Designing a small binder for a Moritella acetyltransferase

How can one small protein fit a surface that mixes greasy side chains, charges and exposed backbone? Burying a nonpolar patch helps binding, but a polar group that loses its water needs a new partner. That is the problem at this site on a GNAT-family acetyltransferase from an unclassified Moritella, where helices, strands and loops meet.

Target sequence: MKLVIGNDPELIGKARKIRHSVFVTEQGIPSQLDSDGLDDGAYHALMTQGDDLVGTARLTLVSPTHATLARVSIMSDFRGQGLSTTLISSLVNKAKELNLNRIEIHAHKNLKHYYESLDFSYIKDAGSVAEHPLIEMHLKLNPE

Starting binder, 63 residues: QKINFFEMNREEIDRVFEELDRRYPDDPDAAYDFLAENSDVPEGILSFVFQEFLEARRRRRAQ

The two are predicted to dock like this:
């Protein structure tokens, strides 16, 4: 299992193939919602096993000191092995290397305890009446 | 008339998100309800649509 982080066009192309397979083909998401124009300016974690594409996640700067983490996706054959944690942790380390102060996410509420186990803190409900509610969570990267 | 994200380009989607944020700037529950009532996406992917709305809002408010 190999993991790389970067923003070169070949790496981004592979990340987009994983997202297309998971979000568009499997989940039926309109491709224009996945392809939001942020990929060229973001950092991508890419996990491969030999020639097989395994998983990806994306870290996007929203200010000089804050980033969002999104697009966590794992090919179905590789799920259930804790690989999401590996992808997320690699981007947390990248954010520290970039001297960022904070990573922000919008997560499904049922993942609150999972992200808390990765030191994210709950901030607020982002849609409390929805059948699939979202929450905002932050990871603070620098001590006060 | 329902919003059909499958037939929109990204610029059109972003305009919908911008208008939704303008209409419900501090009421994410109302924004979600509007999308649920007025878009032609399966309910199982509505959370992805709403997540995209929130991320676009975060970017606009950072400027």
């Amino acid at each position: 299992m190999k993991l790389v982080i970067g923003n070169d066009p070949e790496l981004i192309g592979k990340a987009r193939k994983i997202r297309h397979s998971v979000f568009v083909t499997e989940q039926g998401i309109p491709s224009q919602l996945d392809s939001d124009g942020l990929d060229d300016g973001a950092y991508h974690a890419l996990m491969t096993q030999g020639d097989d594409l395994v998983g990806t996640a994306r870290l996007t700067l929203v200010s000089p000191t804050h980033a969002t983490l999104a697009r966590v996706s794992i090919m179905s054959d590789f799920r259930g092995q804790g690989l999401s944690t590996t992808l997320i942790s690699s981007l947390v380390n990248k954010a520290k290397e970039l001297n960022l102060n904070r990573i922000e996410i919008h997560a499904h509420k049922n993942l609150k305890h999972y992200y808390e186990s990765l030191d994210f803190s709950y901030i607020k409900d982002a849609g409390s009446v929805a059948e699939h509610p979202l929450i905002e969570m932050h990871l603070k990267l620098n001590p006060e | 008339q329902k919003i059909n994200f499958f037939e929109m380009n990204r610029e059109e989607i972003d305009r919908v998100f911008e208008e939704l944020d303008r209409r419900y700037p501090d009421d994410p529950d109302a924004a979600y309800d509007f999308l649920a009532e007025n878009s032609d996406v399966p309910e199982g992917i509505l959370s992805f649509v709403f997540q995209e709305f929130l991320e676009a809002r975060r970017r606009r408010r950072a400027q």

All structures and effects described here come from computer predictions of the interface, not from measurements. Mutations are always in the binder. Each mutant is built on and compared with the template, meaning the best design so far.

1. Is Y32K predicted to enhance affinity, reduce it or be neutral? It reduces it. Binder Y32, in the second helix, rests against A130 in a target loop, which the lysine only grazes. A flexible, charged chain probably covers this spot less well than a flat ring.

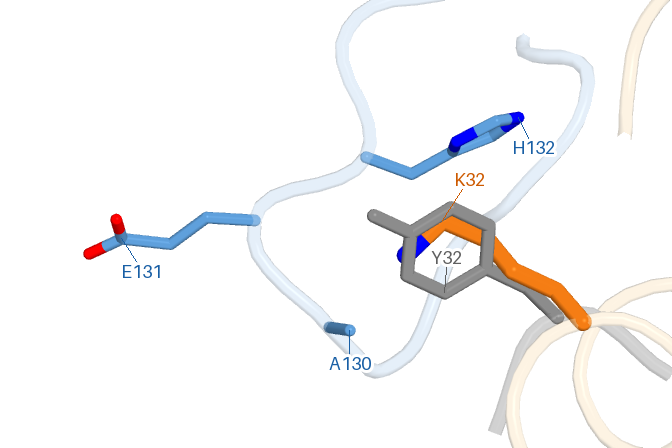
Y32K beside target A130, E131 and H132, with the old side chain in gray, the new one in orange and target residues in blue. In every panel, a dashed line is a polar contact in that particular model; the text goes by what most predictions agree on, which may be fewer bonds.

2. What is the predicted binding verdict on F6I/E52T? Unfavorable: much weaker binding. In the binder's opening loop, isoleucine keeps the contacts of F6 with target P30 and Q32. In the third helix, threonine gives up the salt bridge from E52 to target R71 and hardly reaches target L33. Binder E55 also loses its hydrogen bond to target H106. The lost charge pair is a plausible cause, but E52T is not tested alone.

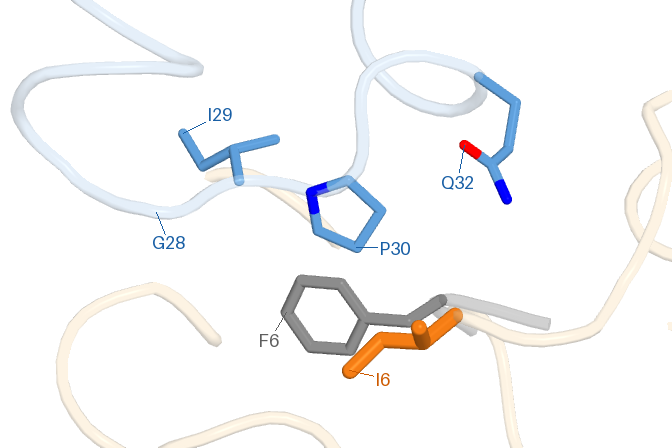
F6I beside target G28, I29, P30 and Q32.

3. Would Q51N be a gain or a loss for predicted binding? A loss. Binder Q51, in the third helix, hydrogen-bonds to the backbone of target H106 and leans on target L134. Asparagine still touches both, but its hydrogen bond is no longer to the backbone. Being one carbon shorter, it may lack the reach.

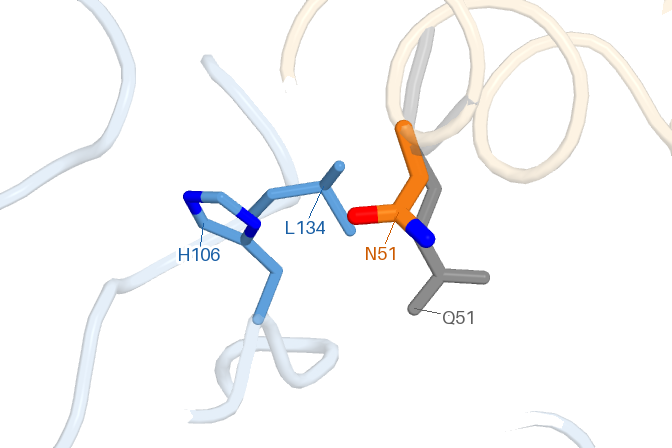
Q51N with target H106 and L134.

4. Is R10L/S47E expected to be a help, a hindrance or neither? A large hindrance. From the first helix, binder R10 hydrogen-bonds to the backbone of target Q32 and L33. Leucine cannot do this and keeps only the contact with target D36. In the third helix, E47 gains a hydrogen bond to target H108, which serine scarcely approaches. The arginine's bonds seem the likelier loss, though the glutamate could carry its own cost.

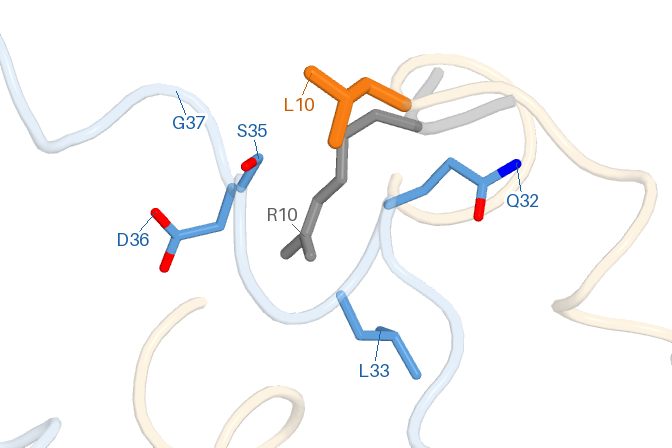
R10L near target Q32, L33 and D36.

5. How would Q51N/L54V change the binder's modelled engagement with the target? It weakens engagement greatly. N51 now makes no hydrogen bond to target H106. One helical turn along, binder L54 spans target H106 and A126, whereas valine reaches only H106. Q51N alone costs less, which suggests that shortening position 54 adds to the damage.

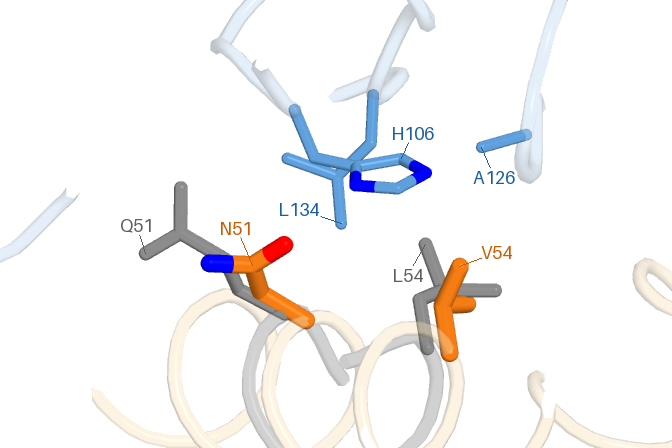
Q51N/L54V with target H106, A126 and L134.

6. Is F6Y favorable or unfavorable for predicted binding? Neither; it looks neutral. Tyrosine keeps the ring against target P30 and adds a hydrogen bond to the backbone of target G28. However, the binder's backbone bond from this position to target Q32 disappears, so the changes may cancel. The template keeps F6.

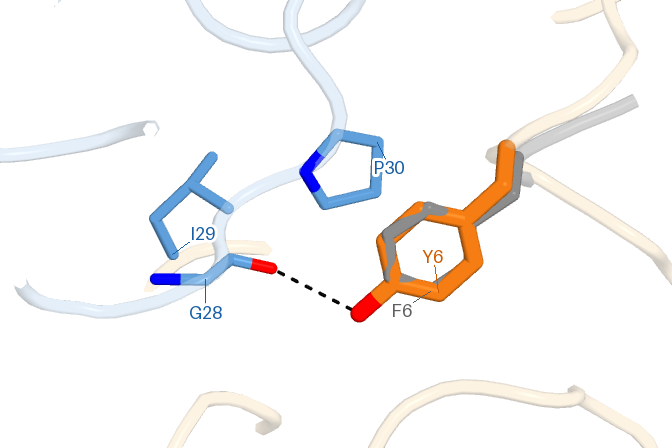
F6Y beside target G28, I29 and P30.

7. Does F6M/R10K raise computed affinity, lower it or leave it alone? It lowers it sharply. Methionine preserves the contacts with target P30 and Q32. Lysine stays beside target D36 but, like leucine, loses the bonds to the backbone of target Q32 and L33. Positive charge alone may be no substitute for arginine's broad hydrogen-bonding tip, although F6M could share the blame.

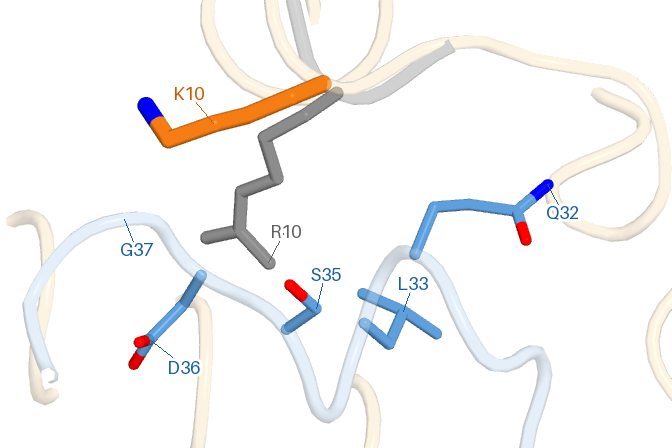
R10K near target Q32, L33 and D36.

8. What verdict do the predictions give on F6I alone? Unfavorable: weaker binding. Isoleucine retains the contacts with target P30 and Q32, but binder F5 slips off P30, and binder F17 and E52 leave target L33. The aromatic ring may help seat the surrounding residues. This loss is smaller than that of F6I/E52T, implying that E52T has a cost too.

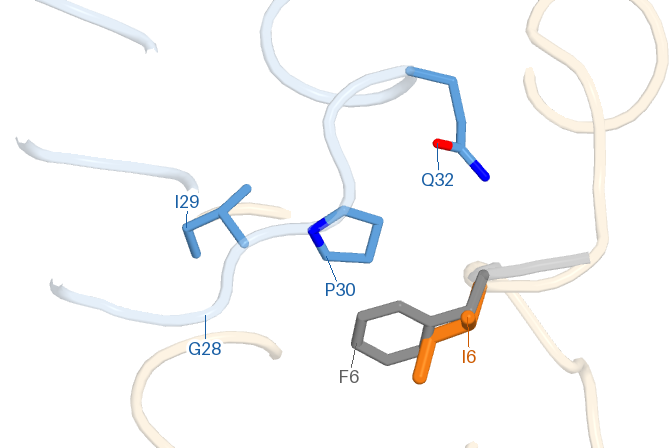
F6I beside target G28, I29, P30 and Q32.

9. Would E52Y/L54Y bring an expected gain or loss in binding? A large loss. The mutant cannot be placed reliably on the target, so its contacts offer no explanation. Removing the acid that pairs with target R71 could matter, as could fitting a bulky ring beside target H106.

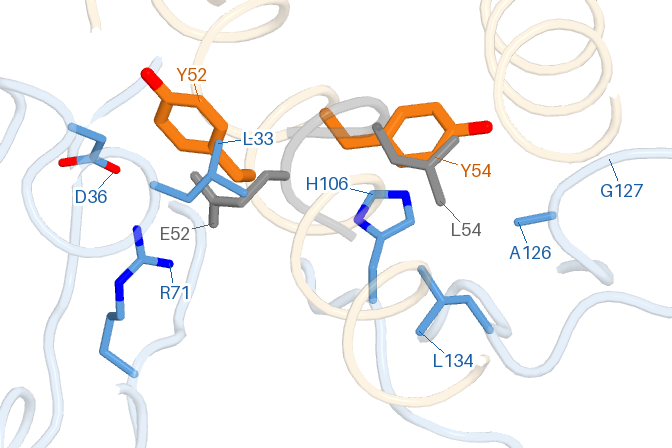
E52Y/L54Y with target L33, R71, H106 and A126.

10. Is L54R a predicted help to binding, a hindrance or neither? A serious hindrance. Arginine forms a salt bridge with target E136 and a hydrogen bond to the backbone of target A126. Yet it abandons leucine's contact with target H106 and brings its charge close to target K124. The new polar bonds apparently fail to repay the lost packing and the repulsion.

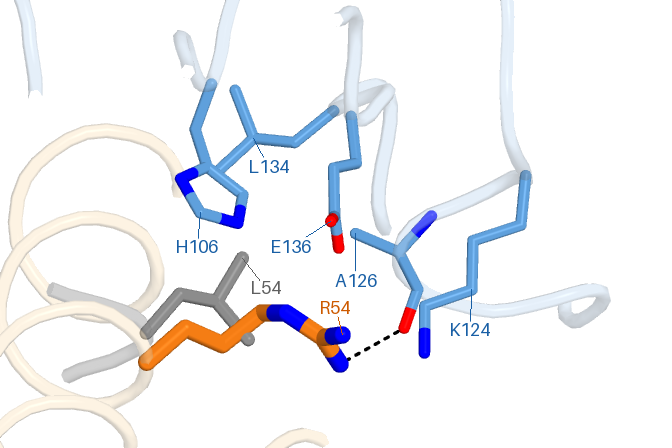
L54R among target H106, K124, A126 and E136.

11. How would F50M/R58V alter predicted engagement? It strengthens engagement, and this mutant becomes the template. Both positions lie in the third helix. M50 keeps the contact of F50 with target L134 but releases target A126 and G127. R58 pairs with target E104 while sitting near the like charge of target R102. Valine gives up both interactions and nestles against target V62, T68 and E104, and binder E55 gains a hydrogen bond to T68. A compact nonpolar group may suit this strand surface, but neither mutation can be credited separately.

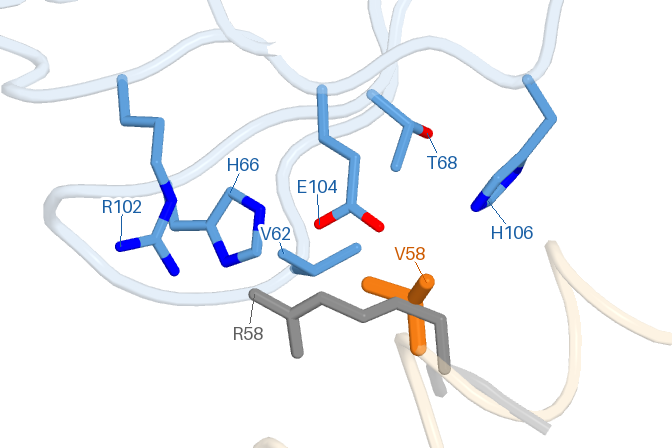
R58V among target V62, T68, R102 and E104.

12. Is F48W/V49L modelled as favorable or unfavorable for binding? Neither; it looks neutral, and the template stands. In the third helix, tryptophan keeps the contacts of F48 with target F23, I29, L33 and D34, and extends to target R71. L49 meets target L33, which valine only brushes. Meanwhile binder F5 and F17 lose touch with L33, so the extra bulk may simply replace existing packing.

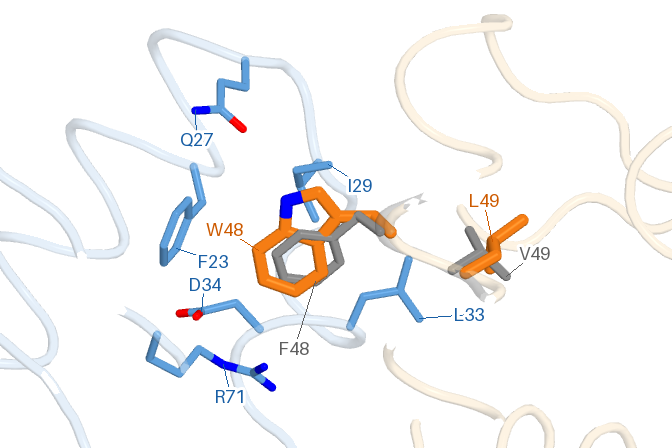
F48W/V49L with target F23, I29, L33, D34 and R71.

13. Should I45L be classed as enhancing, reducing or neutral for predicted affinity? Neutral. Binder I45, in the loop before the third helix, touches target I29. Leucine does too, and adds target Q27 and G28 without evident benefit. Either aliphatic shape seems to fit, and the template keeps I45.

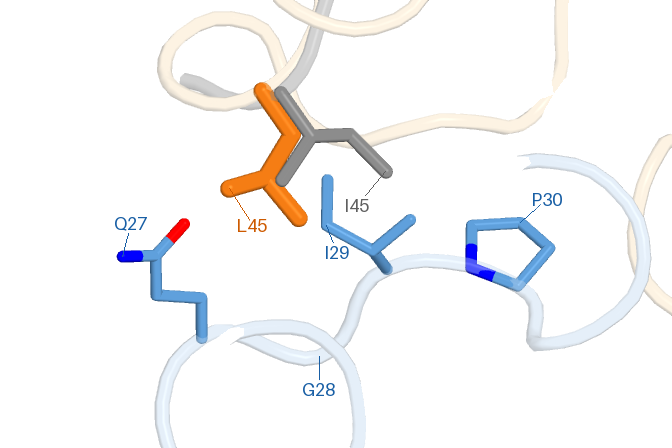
I45L beside target Q27, G28 and I29.

14. What is the computed binding verdict on F5L/L54S? Unfavorable: weaker binding. Binder F5 covers target P30 and L33, while leucine loses both and makes a backbone hydrogen bond to target Q32. S54 keeps target H106 but not A126. Each mutation removes nonpolar surface, so either could be responsible.

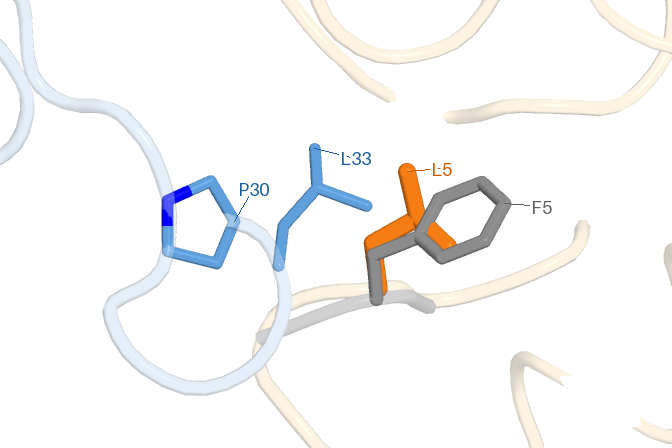
F5L beside target P30 and L33.

15. Would E43Q/V58M be a gain or a loss in modelled binding? A loss. Binder loop position 43 hardly meets the target as either glutamate or glutamine. M58 keeps valine's contacts with target V62 and T68 but loses E104. The longer, more flexible chain may fit less snugly, although an effect of removing the charge at 43 cannot be excluded.

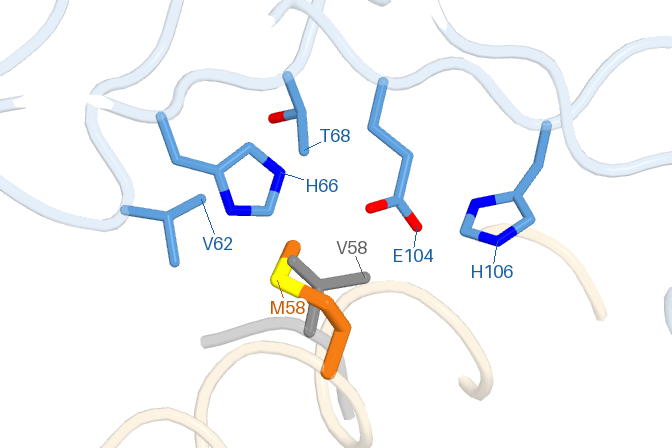
V58M among target V62, T68 and E104.

16. Does E52K/L54R help or hinder expected binding, or do neither? It hinders it badly. No trustworthy bound arrangement emerges, so any reason is tentative. Lysine would put a positive charge where E52 pairs with target R71, and L54R alone is already very costly on the earlier template.

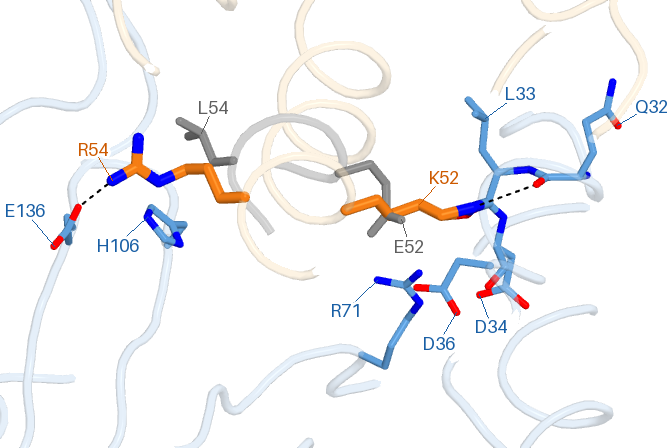
E52K/L54R with target D36, R71, H106 and E136.

17. How would L54K change computed engagement with the target? It weakens engagement. Lysine keeps target H106 and trades A126 for L134, while binder P28 also leaves A126. Its hydrocarbon stem may partly imitate leucine, but its charged tip finds no acidic partner.

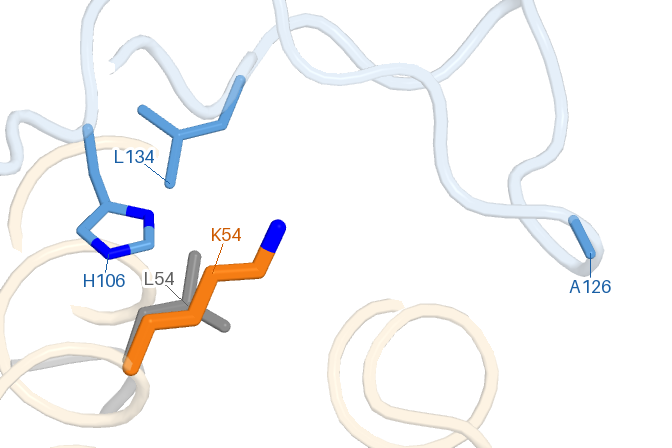
L54K with target H106, A126 and L134.

18. Is F6L/I45F favorable or unfavorable for expected binding? Unfavorable. L6 retains the contacts with target P30 and Q32, and F45 spreads from target I29 onto P30 and L33. As with F6I, however, binder F5 leaves P30 and binder F17 leaves L33. Losing the ring at 6 could explain this, as could crowding by the new ring at 45.

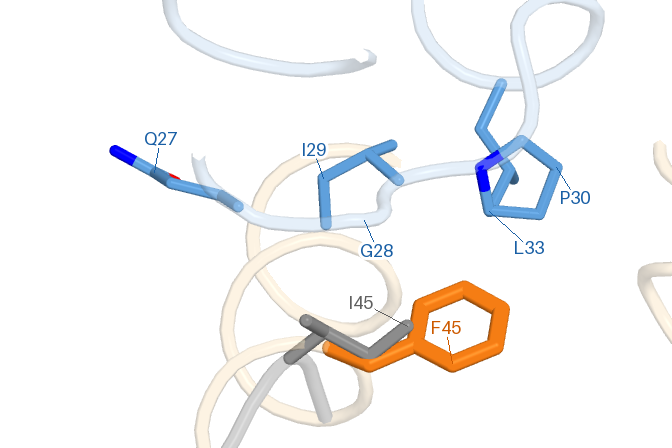
I45F beside target I29, P30 and L33.

19. On the F50M/R58V template, is F6Y predicted to enhance affinity, reduce it or be neutral? It enhances it, and the mutation is kept. Tyrosine again lies against target P30 and hydrogen-bonds to the backbone of target G28. This time the backbone bond to target Q32 survives. Adding a bond without surrendering one may be why the outcome differs from that of mutant 6.

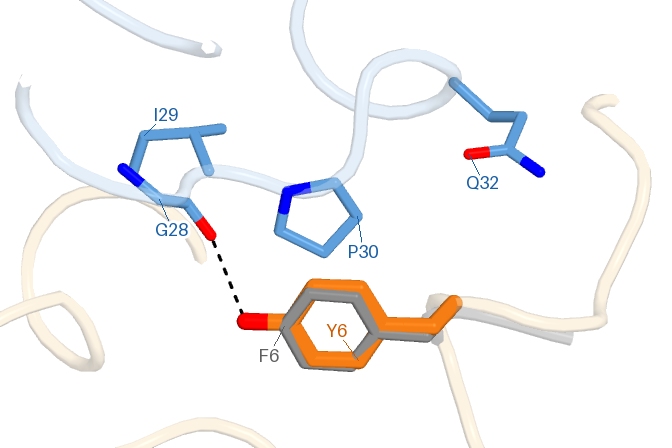
F6Y beside target G28, I29, P30 and Q32.

The best design is F6Y/F50M/R58V. Its interface is modelled with confidence, and it is predicted to bind far better than the starting binder.

Final sequence: QKINFYEMNREEIDRVFEELDRRYPDDPDAAYDFLAENSDVPEGILSFVMQEFLEARVRRRAQ

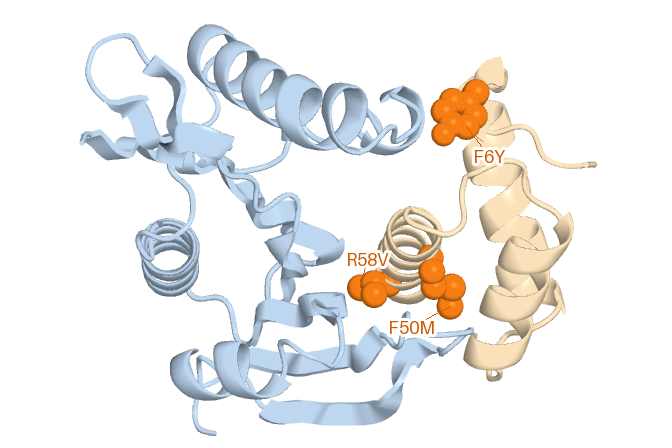
The whole final complex, with the target in pale blue, the binder in pale orange and side chains that differ from the start as orange spheres.

What does this target want from a binder? Around target I29, P30 and L33, the predictions favor nonpolar cover from binder F5, I13, F17, I45 and F48. Leucine is tolerated at 45, and extra bulk at 48 and 49 together brings no gain. Position 6 does best with an aromatic ring, preferably tyrosine when it can bond to target G28 while the backbone holds Q32.

For polar anchors, the predictions favor binder R10 against the backbone of target Q32 and L33, binder E52 opposite target R71, and binder Q51 reaching the backbone of target H106. The evidence for R10 and E52 comes only from double mutants. Along the target's strands they favor leucine at binder 54, and methionine at 50 together with valine at 58. Beside the target loop around V129, tyrosine at binder 32 is preferred to lysine.

The changes to avoid, on these predictions, are shortening the polar anchors, replacing the ring at 6 with an aliphatic chain, and putting a positive charge at 54. A new contact, even a salt bridge, is a poor bet when it displaces one that already fits.